The target was CMRF35-like molecule 9 isoform X2 from the saltwater crocodile, Crocodylus porosus, possibly just one domain of it: MEWRPLSLLLWLAFCISGLQAQEYDAVESREEGETLSVQCPYNQQQYREAVKVWYQLRGGTYYQLASTQYTPLGGYQKEASLERTTIQDDNSKGTVTITIKRLQLQDAGVYMCGCFGHNRTVHILKTIQLKVSRREYISYQLNGTSSFSAST

The starting design was a 90-residue minibinder: MKKLKVKLEVDGKEYTFEDEFDDDLDVYYVPDDNDEDNKFQNFQFYIDDNTAVNVALQKTKDGKYYYSVTVIKDGKRIYESSSGDVEIID

Co-folded model of the target and the binder:
């Protein structure tokens, strides 16, 4: 009978867990110029009044790309746009939707939607890996210049 | 209790913000290995009705702080940094 140490069983379980350790809630693939749309459901009773935020992970640090907000007068603004990103909170349904228009190759990466309240702790709602591929173009060469058509 | 101090320049003007926070709260840095105990906090300050400063603050298990600062004016990100703008004081 071959001796199989417990470490081999742990090794197999670790390998399986390692594959599962890359758990994003979604993996999205898009071409340059396309639009990403992400829906992040949340517990409406707990987070109706929480600020909803969208982050991009860069260099180990999260950067805010968009958020809902309270105005200085205290009104909750359920929609906001920041550059190419729009965030829309349907807190009657408990879903926040993020849209990123005109995707670029450098937009590929890890994103997170979350929310926070009075204690500033960000609660993760959904994590996304975005892959952006190059769109096929027709290039023209004219006297050292190149041009191509891409929708804007 | 700890104090977060933010000092930055926007459109040629210097702004300073302070806030207190409890370092025992769920303030973590988020490492590349997706540690489940990693969390962060968001601080938001207003320069005016149309300009906001956001600080995402993270702390490593060995007590080192990492942050990002993002300034949004009129729906556009006009500034971002991860060093030089924030100080944590006991």

The site lay mostly on the target's β-strands and mixed aromatic residues (Y55, Y62, Y63, F116) with charged ones (R58, E83, R120). The binder's third strand made backbone hydrogen bonds to target R120 and V122, while its fifth and sixth strands lay against Y63 and L82. Every structure and binding effect described here was computed with a structure prediction model, and none was measured.

## Candidate 1: S82R

Binder S82 sat in a loop and only grazed target Y63. With arginine there, the design was predicted to bind more weakly than the start, which remained the current lead.

The model found no reliable pose, so there were no new contacts to interpret. Possibly this position had little room for anything bigger than serine.

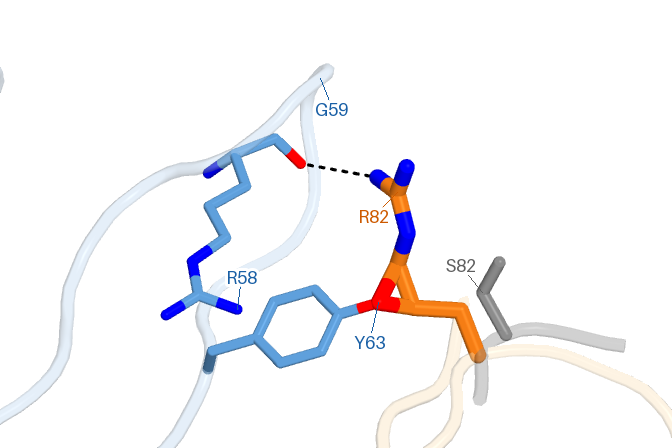
Binder S82R is shown near target R58, G59 and Y63, with the old side chain in gray, the new one in orange and target residues in blue. Each close-up shows one of several predicted models, with close polar atoms joined by dashes; some don't hold up in repeat predictions, and the text doesn't count them.

## Candidate 2: E80F

On the binder's sixth strand, E80 formed a salt bridge with target R58 and packed against Y63. Phenylalanine in its place was predicted to weaken binding, and the substitution was dropped.

This complex could not be modelled with confidence either. An aromatic ring could in principle pack against a tyrosine, but it cannot replace a negative charge, so losing the salt bridge was a plausible cause.

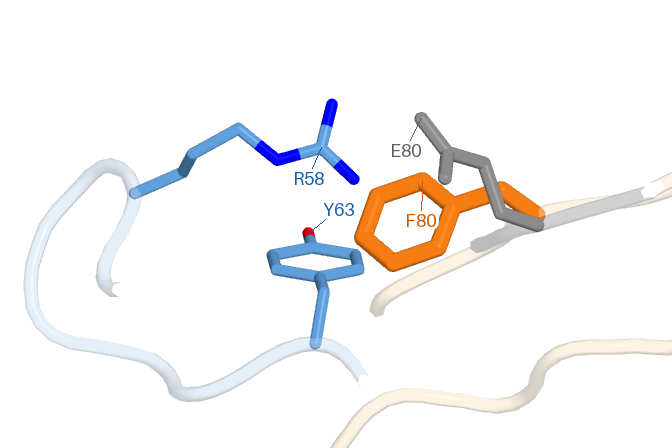
Binder E80F is shown with target R58 and Y63, the variant overlaid on the earlier design's pose.

## Candidate 3: V30N, D32K and F40M

Binder V30, in a loop, rested on target Y62, while nearby D32 had no consistent partner. F40, on the third strand, packed against target Y55, Y62, M112 and V122 and shared a backbone hydrogen bond with V122. The triple substitution was predicted to bind more tightly and became the current lead.

M40 kept all of the phenylalanine's contacts. N30 now lay against target I124, K32 brushed E23, and binder Q58 gained a hydrogen bond to the backbone of target Y62. Flexible methionine may have fitted the hydrophobic patch more easily than a rigid ring, but no single substitution could be credited.

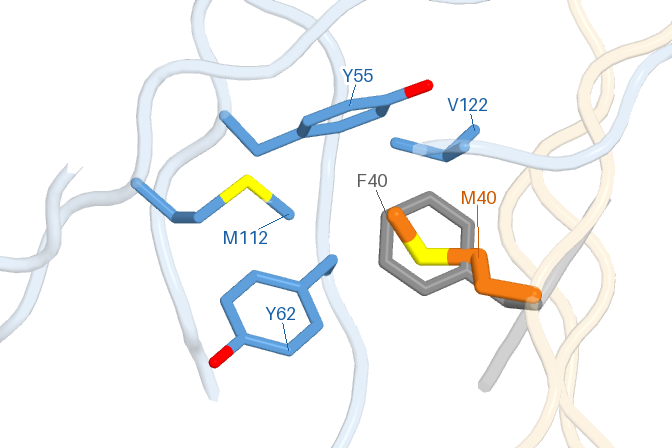
Binder F40M is shown among target Y55, Y62, M112 and V122.

## Candidate 4: F43W and S81V

Binder F43, on the third strand, packed against target R120, and binder S81, on the sixth, made only glancing contact with target Y63. Changing both gave a design predicted to bind far more weakly, so the current lead stood.

No trustworthy pose emerged. Tryptophan might have been too large beside R120, or valine might have disturbed the region near Y63, and the pair could not be separated.

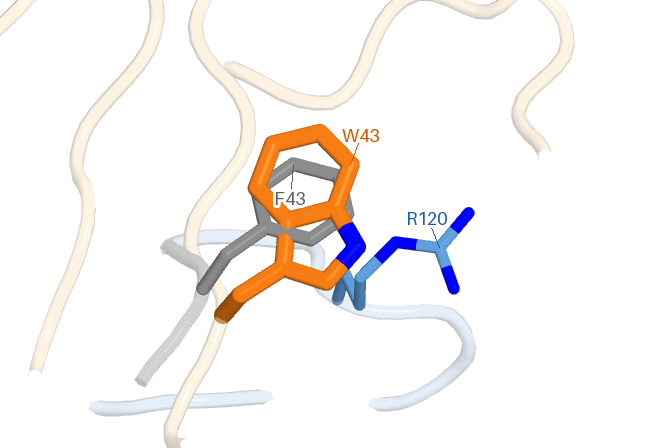
Binder F43W is shown beside target R120.

## Candidate 5: D19Q and K32Y

D19, on the binder's second strand, made a salt bridge with target R120, and K32 barely reached target E23. Predicted binding was essentially unchanged by these substitutions, and neither was kept.

Q19 still lay against R120, though without the charge pairing. Y32 found target Y24 and V110, while binder Q58 stopped packing on target Y62. The gains and losses may have cancelled, or none may have mattered much.

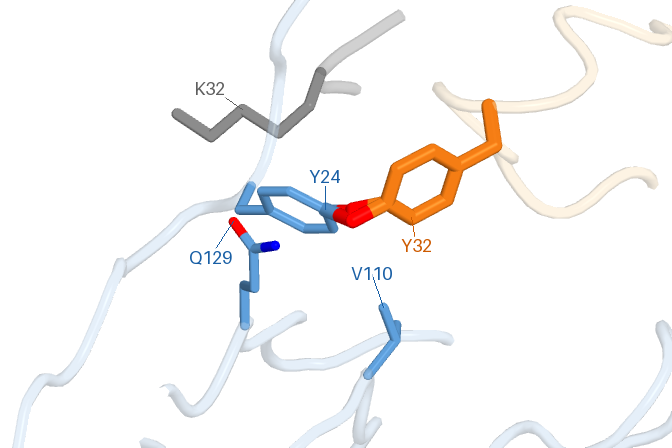
Binder K32Y is shown with target Y24, V110 and Q129, the old binder overlaid on the new pose.

## Candidate 6: S82V

In the current lead, binder S82 made a hydrogen bond to target Y63. The valine version was predicted to bind much more weakly and was discarded.

As with arginine, the model could not place the binder confidently. Valine is branched and has no hydroxyl to offer Y63. Taken together, the two substitutions suggested that this loop position suited a side chain that was both small and polar.

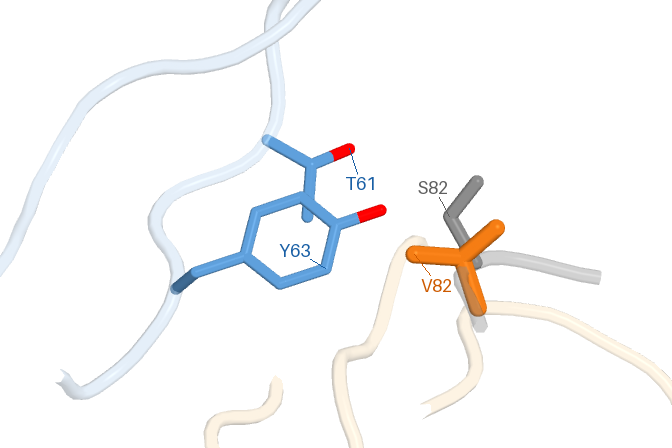
Binder S82V is shown near target T61 and Y63.

## Candidate 7: Q41W

Binder Q41, on the third strand, packed against target R120. Tryptophan here was predicted to tighten binding, making this candidate the current lead.

W41 covered both R120 and T121. Binder D19 also gained packing against R120, and binder R77 gained a hydrogen bond to the backbone of target L65, although binder Q58 lost its bond to the target's Y62 backbone. A broad indole ring is a good partner for arginine, so the extra coverage of this target loop probably explained the gain.

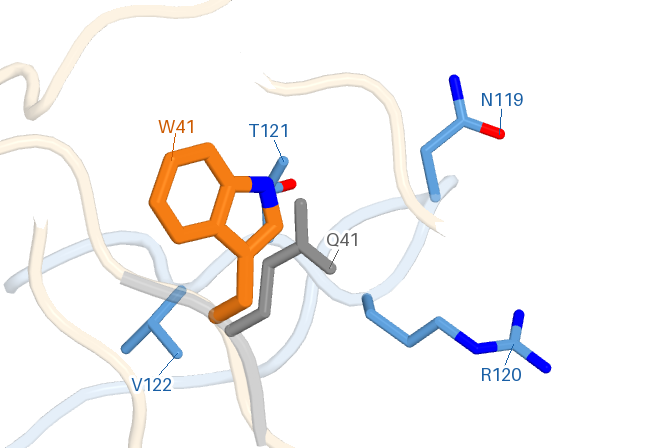
Binder Q41W is shown with target N119, R120, T121 and V122.

## Candidate 8: N42L

Next along the strand, binder N42 hydrogen-bonded to target Y55, packed on F116 and paired its backbone with that of R120. With leucine substituted, the design was predicted to bind far more weakly, and the current lead was retained.

L42 preserved the F116 contact and the backbone pairing but could not bond to Y55. The new contacts that binder D19 and R77 had just gained also disappeared. Leucine is close to asparagine in size, which pointed to the missing polar group as the likely problem.

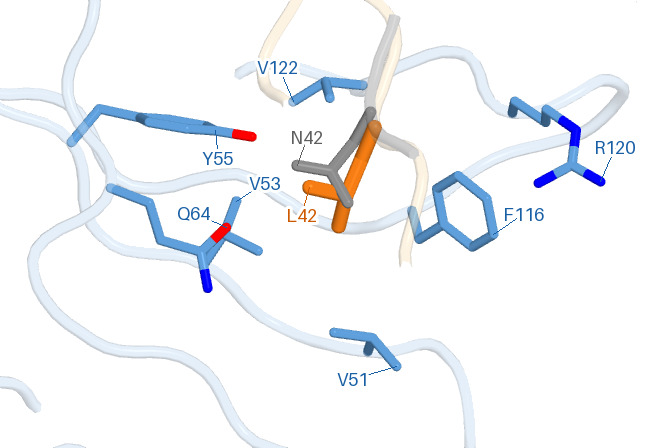
Binder N42L is shown among target V51, V53, Y55, Q64, F116, R120 and V122.

## Candidate 9: N42H

Histidine was then tried in place of the same asparagine, with its links to target Y55, F116 and R120. This design was predicted to bind more tightly and took over as the current lead.

H42 kept those links, added a hydrogen bond to target Q64, and packed against V53, Y55 and Q64. Elsewhere on the binder, Q44 settled on target F116 and Q58 regained its bond to the Y62 backbone, while N54 and R77 lost hydrogen bonds to target Q64 and L65, respectively. Histidine's flat ring carries polar nitrogens, so it probably filled the pocket better while still satisfying Y55.

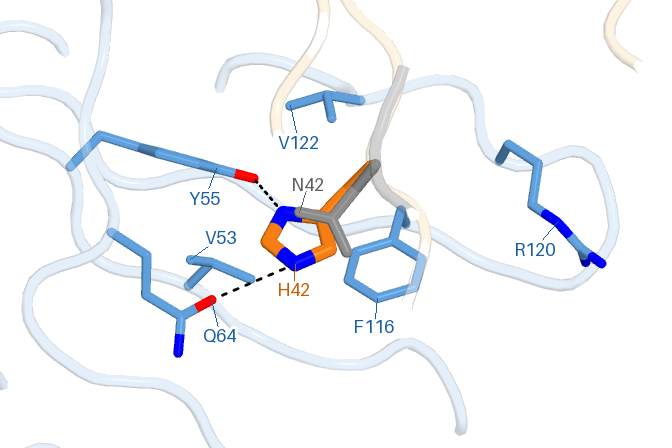
Binder N42H is shown among target V53, Y55, Q64, F116, R120 and V122.

## Candidate 10: Q44W

Binder Q44, farther along the third strand, rested against target F116. Weaker binding was predicted for the tryptophan variant, which was not carried forward.

W44 still packed on F116. Binder Y28 picked up target H123, and binder R77 recovered its bond to the target's L65 backbone. These contacts did not explain the decline, though the larger ring had evidently found no new partner of its own.

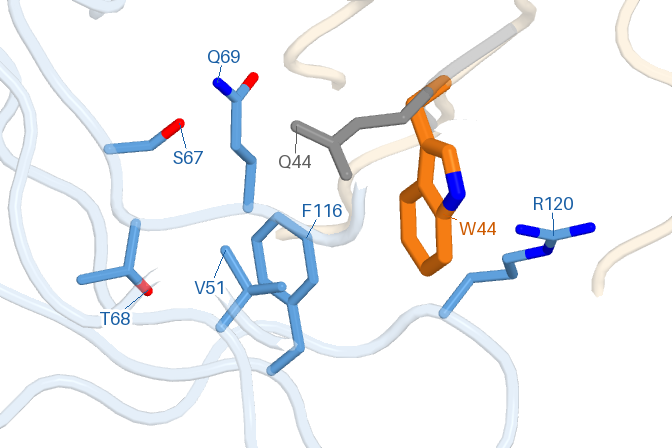
Binder Q44W is shown with target V51, S67, T68, Q69, F116 and R120.

## Candidate 11: E36V, H42L and I72N

Binder E36, in a loop, had no regular contact with the target. H42 occupied its pocket, bonded to target Y55 and Q64, and I72 on the fifth strand packed against target L82. Together, the substitutions were predicted to bind far more weakly than the current lead and were set aside.

The binder shifted its pose. V36 remained without a partner and N72 still touched L82, but L42 kept only F116 and the backbone pairing with R120. Among other rearrangements, binder R77 lost its salt bridge with target E83 and moved near the like charge of R58. Leucine at 42 was the natural suspect after candidate 8, although the other substitutions may have contributed.

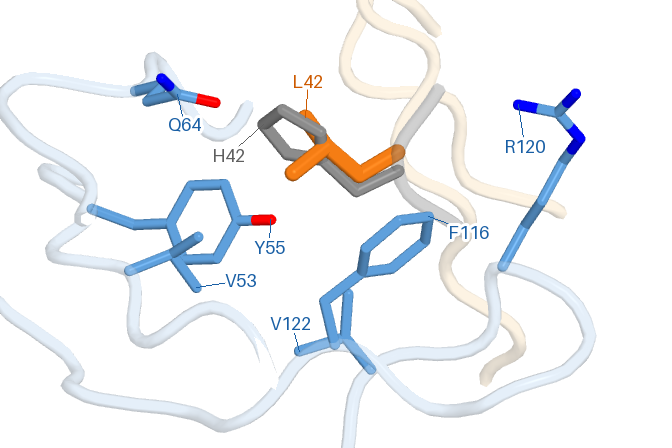
Binder H42L is shown among target V53, Y55, Q64, F116, R120 and V122.

## Candidate 12: H42F and D49Q

This candidate replaced binder H42, the hydrogen-bonding partner of target Y55 and Q64, along with loop residue D49, which just brushed target P72. It was predicted to bind much more weakly, leaving the current lead in place.

Q49 stayed as peripheral as the aspartate. F42 packed on Q64 and F116 and kept its backbone pairing, but lost both side-chain hydrogen bonds and the packing on V53 and Y55. Binder Q44 also left target F116. Although D49Q could not be ruled out, the result suggested that a ring without polar atoms was not enough at position 42.

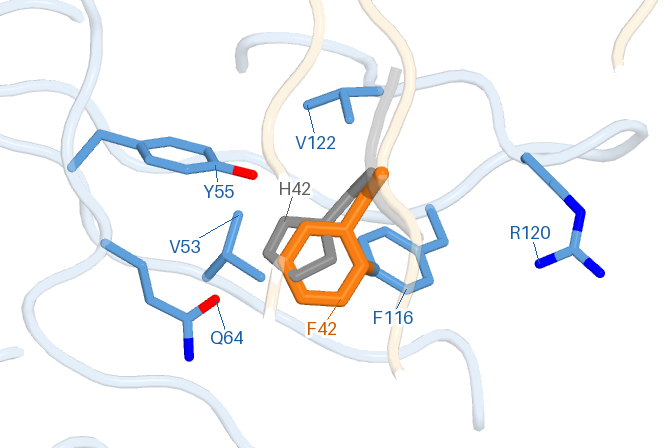
Binder H42F is shown among target V53, Y55, Q64, F116, R120 and V122.

## Candidate 13: L25T and Y66K

Binder L25 lay in a loop with no lasting target contact, and Y66, on the fifth strand, touched target T61 only lightly. The pair of substitutions was predicted to give tighter binding, and this became the current lead.

T25 grazed target T121, K66 hydrogen-bonded to the backbone of target G60, and binder N30 renewed its packing on target I124. Lysine's long, flexible side chain is well suited to reaching an exposed backbone carbonyl. That may have helped, but neither substitution was tested alone.

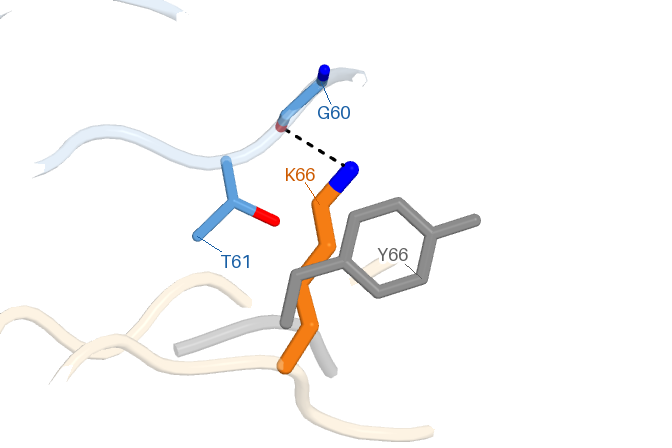
Binder Y66K is shown beside target G60 and T61.

## Candidate 14: V27D and Q58H

Binder V27, in a loop, packed on target T121. Q58, on the fourth strand, hydrogen-bonded to the backbones of target G60 and Y62 and also packed against Y62. The double variant was predicted to bind more weakly, so it was not adopted.

D27 packed on target H118 and T121 and made a backbone hydrogen bond with T121, and binder Y29, P31 and K32 gained contacts too. However, H58 lost the bond to Y62, binder H42 left target V53, and binder Q44 and Y46 lost hydrogen bonds to target S67 and the Y70 backbone. The extra loop contacts apparently did not make up for the losses along the strands.

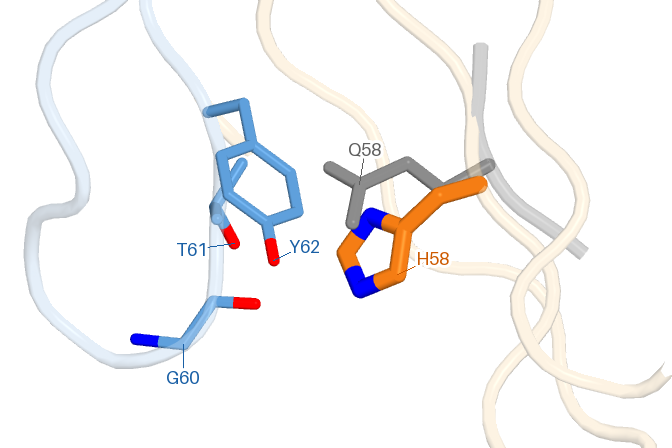
Binder Q58H is shown with target G60, T61 and Y62.

## Candidate 15: Q44L, S68V and R77G

In the current lead, binder Q44 hydrogen-bonded to target S67 and packed on F116. Binder S68, on the fifth strand, bonded to the target's Y62 backbone and touched Y63, while R77, on the sixth, packed on target L82 and formed a salt bridge with E83. Replacing all three was predicted to weaken binding greatly, and the candidate was dropped.

The model gave no dependable pose. Each substitution removed a polar group that had a partner on the target, and glycine may also have destabilized its strand, so the blame could not be assigned to any one.

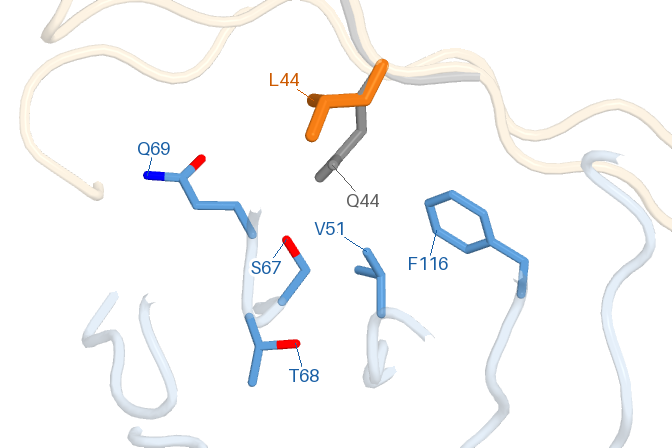
Binder Q44L is shown with target V51, S67, T68, Q69 and F116, the variant overlaid on the earlier design's pose.

## The resulting design

Candidate 13 was the best overall, carrying L25T, V30N, D32K, F40M, Q41W, N42H and Y66K. It had a confidently modelled interface and was predicted to bind far more tightly than the start.

Its sequence was: MKKLKVKLEVDGKEYTFEDEFDDDTDVYYNPKDNDEDNKMWHFQFYIDDNTAVNVALQKTKDGKYKYSVTVIKDGKRIYESSSGDVEIID

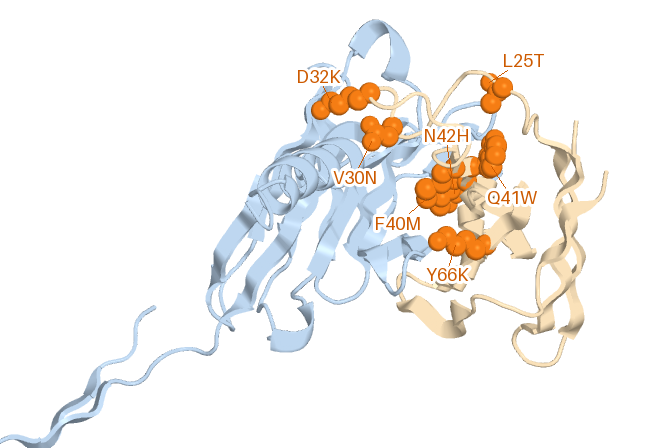
The whole final complex is shown with the target in pale blue, the binder in pale orange and the side chains that differ from the start as orange spheres.

## What the predictions favored

The predictions favored an interface built on the binder's third strand, with its backbone paired to target R120 and V122. Binder position 40 held a hydrophobic side chain against target Y55, Y62, M112 and V122, and position 41 did better with a broad aromatic ring over R120 and T121. Position 42 gave the clearest lesson: it favored a side chain able to hydrogen-bond to target Y55, ideally histidine, which also reached Q64.

Around that core, the favored design kept polar partners for polar target groups. Binder Q58, K66 and S68 bonded to the target backbone at G60 and Y62, binder Q44 to target S67, and binder S82 to target Y63. Binder E80 and R77 paired with the opposite charges of target R58 and E83. Several of these were changed only in combination, so their individual worth remained uncertain.

The predictions argued against nonpolar side chains at binder position 42, tryptophan at 44, trading the acid at 80 for an aromatic ring, and replacing the small serine at 82 with something bulkier. Added bulk was favored where it reached more of the target while keeping the residue's existing contacts.